Target, a transcription elongation factor GreA/GreB C-terminal domain-containing protein from Bdellovibrionota: MDDHIILVTKKDLLRISHVLSFQGSDEFESLELELDRAKVLENDCVPADLVTMNSKFQFLNLQDDKEMTISLVYPSDSNFAEGKISVLAPLGSALLGLRVGQSINWMFPDGQTKTLKITRMLYQPEESEDWHL

Starting antibody Fv: VH: EVQLQQSGAELVRPGASVKLSCTASGFTDTDNLMHWVKQRPEQGLEWIGRINLGDGSAEYDPSFQGKATITADTSSNTAYLELSSLTSEDTAVYYCTRINWLISNNFVYWGQGTSVTVSS VL: DIQMTQSPASLSASVGETVTITCRASGNVGNELAWYQQKQGKSPQLLVYNAKVLLDGVPSRFSGSGSGTQYSLKINSLQPEDFGSYYCQHLPNGRGYTFGGGTKLEVK

Backbone model:
Amino acid sequence: MDDHIILVTKKDLLRISHVLSFQGSDEFESLELELDRAKVLENDCVPADLVTMNSKFQFLNLQDDKEMTISLVYPSDSNFAEGKISVLAPLGSALLGLRVGQSINWMFPDGQTKTLKITRMLYQPEESEDWHL
Amino acid sequence: EVQLQQSGAELVRPGASVKLSCTASGFTDTDNLMHWVKQRPEQGLEWIGRINLGDGSAEYDPSFQGKATITADTSSNTAYLELSSLTSEDTAVYYCTRINWLISNNFVYWGQGTSVTVSS
Amino acid sequence: DIQMTQSPASLSASVGETVTITCRASGNVGNELAWYQQKQGKSPQLLVYNAKVLLDGVPSRFSGSGSGTQYSLKINSLQPEDFGSYYCQHLPNGRGYTFGGGTKLEVK
Repeated sequence: MDDHIILVTKKDLLRISHVLSFQGSDEFESLELELDRAKVLENDCVPADLVTMNSKFQFLNLQDDKEMTISLVYPSDSNFAEGKISVLAPLGSALLGLRVGQSINWMFPDGQTKTLKITRMLYQPEESEDWHL
Repeated sequence: EVQLQQSGAELVRPGASVKLSCTASGFTDTDNLMHWVKQRPEQGLEWIGRINLGDGSAEYDPSFQGKATITADTSSNTAYLELSSLTSEDTAVYYCTRINWLISNNFVYWGQGTSVTVSS
Repeated sequence: DIQMTQSPASLSASVGETVTITCRASGNVGNELAWYQQKQGKSPQLLVYNAKVLLDGVPSRFSGSGSGTQYSLKINSLQPEDFGSYYCQHLPNGRGYTFGGGTKLEVK
């Protein structure tokens, strides 16, 4: 559980909450708790470097200096080959609401914990005024 | 496009060794682990072990210690499974598989399988 | 080590029926459980991860459920392409991967 207060847009909060209402279990309790603690932002107050739904960004594994590019998407848009990661996937949940320069610790499949840092925002719907996304 | 391509079928005699290969292509920034799984005819799946393609370190299920040796060629993104002292119990299809850690710790990518038949 | 027991070992059903396959763990596996489908002559394919989450592209007629030591895979309204074998798997952090014994789903 990340103890940071994340930032989330009002639109994203409502849409994620809607998606969660169809899941019917407590397996997303960690995401629900994070959203309950979140600072909710209005459209004109969204930082351009914030990880929002449908944003595309880069993060760096600080241990091996490998950089990756992903988009954070709703489950129906998930596509592993294109780097589109569901917000309901554990990594997607952990990255939502972070800003460029922020980091999380992540346990990799080999059992080692590594630090992932958001390094660059490539596309954010709010910055591009793509409000329908 | 993500692919795992395995070497062709093997027909071998008891007591011999065989070396199977699995080449990964199209992967970007997933974990470096390649796993091997055994499936005997009409039977379930058994995890053999894994190798880190980046540093060559391997881990094995205890039941495959001494039977299986997993190695890698980092430059060609290829893992190898060597099976020694073959018996009829080694007749199986052998799969390579990989996790996509961006999603979870699940085997998302599978090779097509290599059939090994141990026969006199 | 955690042992995974699947039931039934085999099952006959008709297209359009709903079936449930169960997996029992010898200890609590939490959400570290996956379901795979294997059609004859093909590689296994992941269907469900984290016990209940469908992989991208898996039809919504599949659903996973359960917690603790008891898990189920439900297939609503079977289609011809759903026949084959199904395996549950426990995926602990980086070691000790354990598959269930499998369930063969055959056309009646």

The site combines hydrophobic target residues, including M68, F80, L91, W106, F108 and P109, with polar ones such as E27, S78 and D110. Target residues have no prefix, while H: and L: mark the binder's heavy and light chains. Numbering runs sequentially along each chain. All structures and binding effects here are computed predictions, not laboratory measurements.

Each trial modifies the reference, the best design so far, which changes only when a variant ranks better.

## Trial 1

H:N100, in CDR-H3, only grazes F80. What does H:N100T do?

The variant ranks worse and cannot be placed reliably on the target. So faint a contact hardly explains this, though threonine's branching near the backbone may suit the loop poorly.

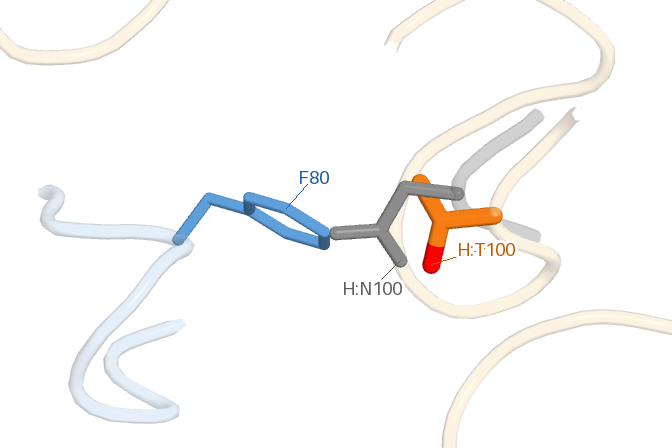
H:N100T near F80, with the old side chain gray, the new one orange and target residues blue. The close-ups each come from a single predicted structure, whose polar contacts are dashed; some don't hold up in repeat predictions, and the text doesn't count them.

## Trial 2

H:L33, in CDR-H1, rests on P109 and D110, while H:N100 brushes F80. How do the aromatic substitutions H:L33F and H:N100Y fare?

Together they are predicted to diminish binding, and the pose becomes uncertain. Either ring might crowd its surroundings.

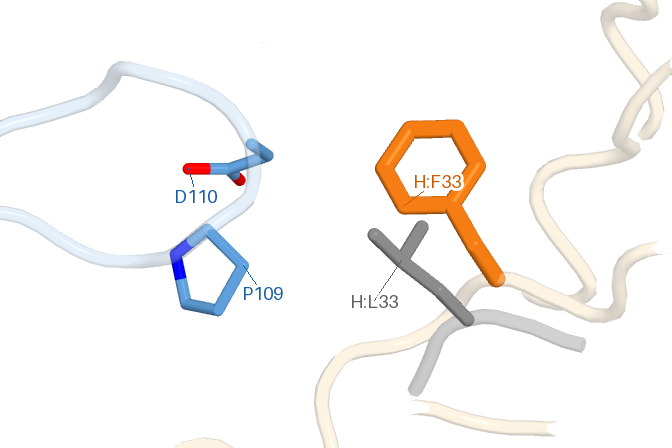
H:L33F beside P109 and D110.

## Trial 3

H:L33 meets P109 and D110, and L:K52, in CDR-L2, touches S25. What follows from H:L33R with L:K52N?

This pair ranks far worse, with no dependable docking arrangement. A long, charged arginine may fit badly beside P109, but the light-chain substitution could also be responsible.

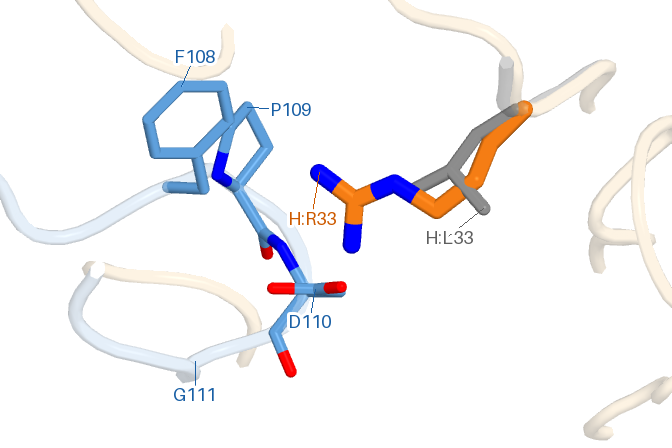
H:L33R laid onto the reference pose, with F108, P109, D110 and G111.

## Trial 4

L:V53, in CDR-L2, scarcely reaches E27. What is the effect of L:V53L?

It is predicted to boost binding, and the variant becomes the reference. Leucine lies against L88 and A89, suggesting that its extra length reaches a hydrophobic patch that valine misses. Elsewhere, L:K52 gains a salt bridge with E27 and H:R50 a hydrogen bond to the P109 backbone. L:G94 loses its backbone hydrogen bond with P109, and L:N93 leaves M107.

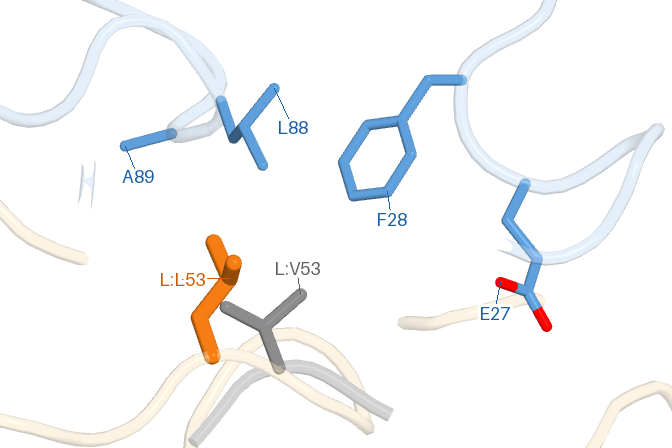
L:V53L with E27, F28, L88 and A89.

## Trial 5

H:D29 skims M68, and H:L33 contacts P109 and D110. L:D56 lies along S78, N79 and F80, hydrogen bonding to the F80 backbone. How does the combination of H:D29L, H:L33M and L:D56E rank?

It ranks far worse, and its placement is unresolved. The longer glutamate may misalign the hydrogen bond, although no substitution is tested alone.

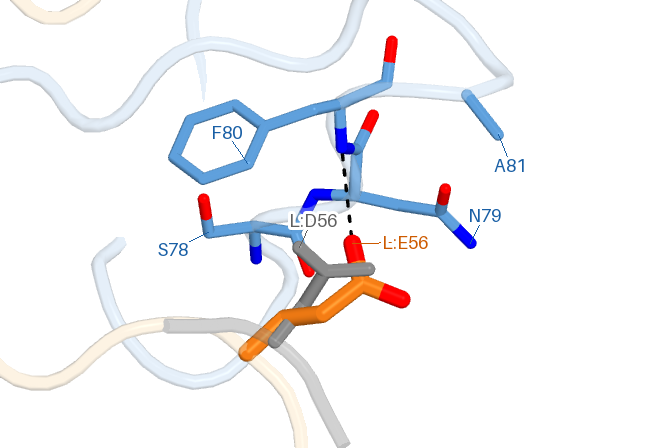
L:D56E with S78, N79, F80 and A81.

## Trial 6

H:D31, in CDR-H1, touches P109, and L:K52 forms a salt bridge with E27. What do H:D31F and L:K52R change?

The ranking stays about level, so neither is kept. Phenylalanine meets F108 instead of P109, and arginine retains the salt bridge while reaching F28. H:T30 also gains K66 and L:N93 regains M107, yet the added contacts bring no clear predicted benefit.

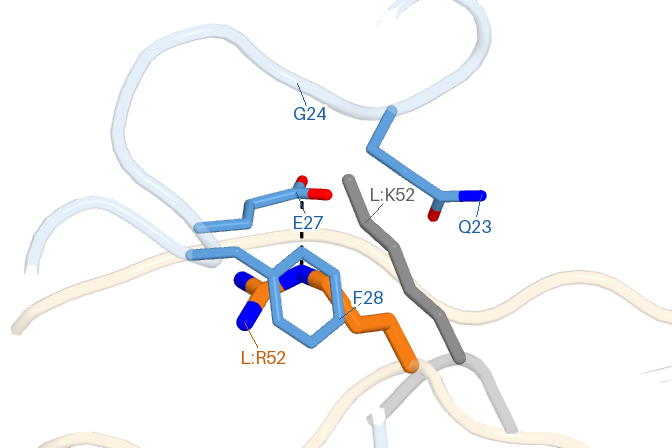
L:K52R with Q23, G24, E27 and F28.

## Trial 7

Within CDR-H3, H:N100 lightly touches F80 and H:S104 has no lasting target contact. What happens with H:N100L and H:S104P?

The design ranks better, and both substitutions carry forward. Leucine packs against F80 and proline against W106. H:W101 gains a backbone hydrogen bond to W106, and framework residue L:Y49 reaches F80 and A89. Contacts lapse between H:L33 and P109, H:W101 and L116, and H:L102 and F59. Nonpolar packing and a stiffer loop could both contribute.

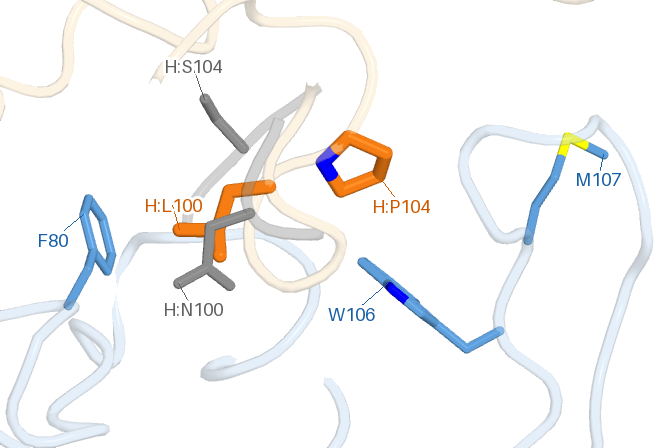
H:S104P and H:N100L with F80, W106 and M107.

## Trial 8

H:F107, also in CDR-H3, makes no consistent contact with the target. Does H:F107L matter?

It is predicted to diminish binding greatly, leaving no trustworthy pose. Target contacts do not explain this. The ring may support the loop or the pairing of the two chains.

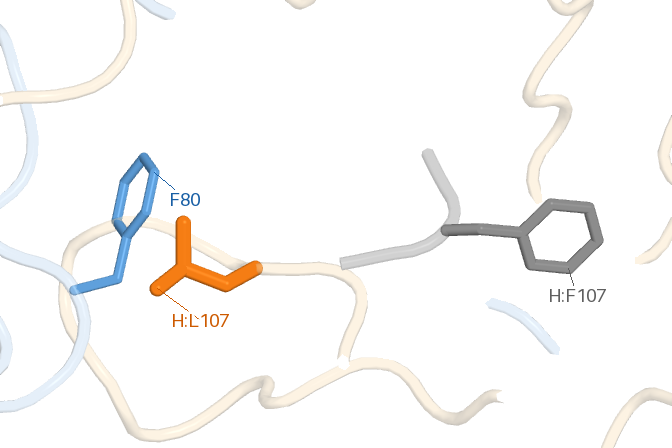
H:F107L laid onto the reference pose, with F80.

## Trial 9

H:L102 sits loosely among I70, F80, I85, L91 and W106. L:L55 rests on F80, and L:L91, in CDR-L3, has no regular target partner. What comes of H:L102M, L:L55Y and L:L91Y?

The combination ranks better and becomes the reference. Methionine settles against I70, F80 and L91, L:Y55 keeps the F80 contact, and L:Y91 still lacks a steady one. H:T30 now meets K66, and H:L33 recovers P109. Flexible methionine may fit the hydrophobic surface more closely, and tyrosine may complement the F80 ring, but the credit cannot be divided.

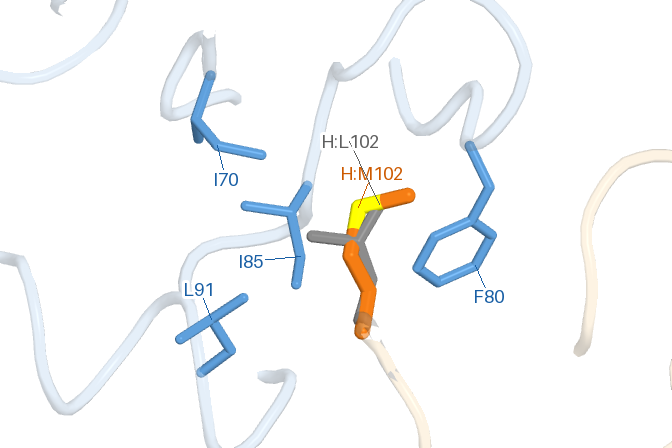
H:L102M with I70, F80, I85 and L91.

## Trial 10

H:T30, in CDR-H1, contacts K66 and M68, L:Y49 contacts F80 and A89, and L:Y91 has no stable target contact. How do H:T30P, L:Y49R and the reversion L:Y91L perform?

They rank far worse. Proline touches M68 and F108, while arginine keeps only F80. Although H:W101 regains L116, L:N50 loses P90 and L:L53 loses L88 and A89. One possible cause is that replacing the framework ring with a charge unsettles neighboring CDR-L2.

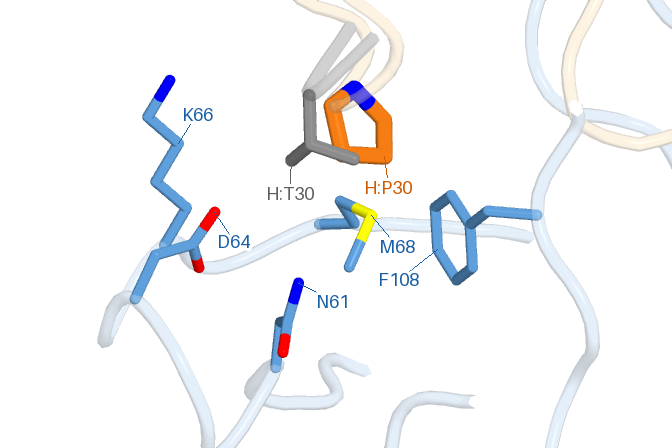
H:T30P with N61, D64, K66, M68 and F108.

## Trial 11

H:T30 lies against K66 and M68, and H:I99, in CDR-H3, against P109. What results from H:T30Q with H:I99M?

The pair is predicted to boost binding and joins the reference. Glutamine keeps K66 and M68 and adds F108, while methionine stays on P109. H:W101 gains I70 and loses P109. The longer, more flexible side chains may follow the surface better, though their effects are not separated.

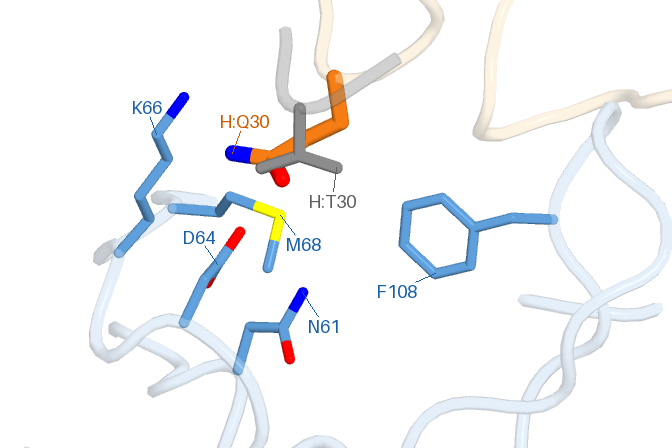
H:T30Q with N61, D64, K66, M68 and F108.

## Trial 12

L:L53 nestles against F28, L88 and A89. L:D56 touches N79 and F80 and hydrogen bonds to S78 and the F80 backbone. Where do L:L53Y and L:D56T leave the design?

It ranks far worse. Tyrosine meets F28 and P90 but misses L88 and A89, threonine retains only N79, and L:N50 loses P90. The ring may be too bulky for the patch, and threonine may be unable to replace aspartate's hydrogen bonds.

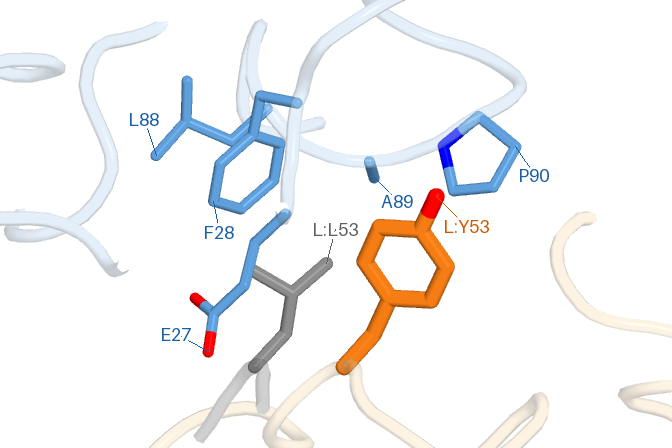
L:L53Y with E27, F28, L88, A89 and P90.

## Trial 13

L:K52 now simply rests on E27, and L:Y97, in CDR-L3, has no persistent target contact. What about L:K52R with L:Y97F?

Predicted binding is essentially unchanged, and the reference stands. Arginine forms a salt bridge with E27 and touches F28, while H:W101 regains P109. The cost of removing water from the charges may offset their attraction.

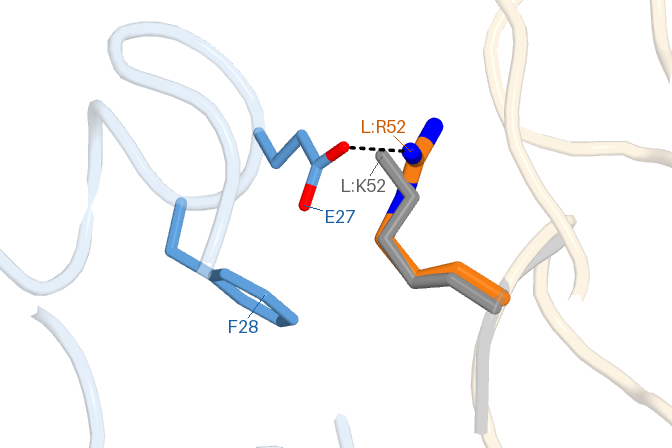
L:K52R with E27 and F28.

## Trial 14

H:W101 sits among M68, I70, L91, W106, F108 and L116, with a backbone hydrogen bond to W106. How does H:W101Y compare?

It ranks far worse, and the pose shifts. Tyrosine contacts F59, K66, M68 and F108 and hydrogen bonds to N61. H:M102 gains I85 and L:N31 hydrogen bonds to the E27 backbone, but H:Q30 loses M68 and F108, and H:D31 loses P109. The smaller ring probably cannot fill the hydrophobic space that tryptophan occupies.

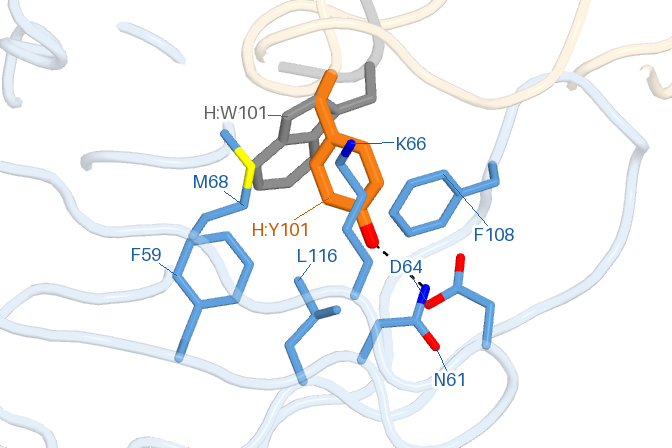
H:W101Y with F59, N61, D64, K66, M68, F108 and L116.

## What the predictions favor

The best design comes from trial 11 and ranks far better than the start, with a confidently predicted interface. It carries H:T30Q, H:I99M, H:N100L, H:L102M, H:S104P, L:V53L, L:L55Y and L:L91Y.

Final sequence: VH: EVQLQQSGAELVRPGASVKLSCTASGFTDQDNLMHWVKQRPEQGLEWIGRINLGDGSAEYDPSFQGKATITADTSSNTAYLELSSLTSEDTAVYYCTRMLWMIPNNFVYWGQGTSVTVSS VL: DIQMTQSPASLSASVGETVTITCRASGNVGNELAWYQQKQGKSPQLLVYNAKLLYDGVPSRFSGSGSGTQYSLKINSLQPEDFGSYYCQHYPNGRGYTFGGGTKLEVK

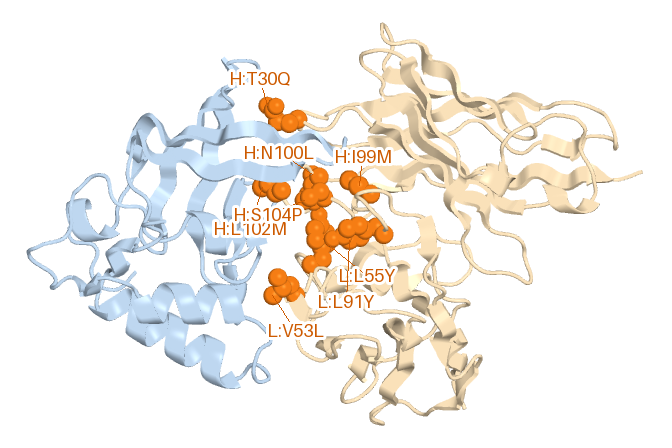
The final complex, with the target pale blue, the binder pale orange and side chains that differ from the start as orange spheres.

The predictions favor a hydrophobic CDR-H3, with tryptophan at H:101 against the cluster around M68, L91 and W106, and phenylalanine at H:107 as a likely support. They also favor leucine at L:53 to reach L88 and A89. Single substitutions back each of these three choices.

Evidence from combinations favors surrounding F80 with nonpolar or aromatic side chains such as H:L100, H:M102, L:Y49 and L:Y55. It also supports H:P104 against W106, H:M99 and H:L33 against P109, H:Q30 reaching F108, and L:D56 hydrogen bonding to S78 and the F80 backbone. Either lysine or arginine appears acceptable at L:52, facing E27.

The predictions argue against shrinking H:W101 or H:F107 and against threonine at H:100. More tentatively, they discourage replacing H:L33 or L:D56, or introducing a bulky ring at L:53, arginine at L:49 or proline at H:30.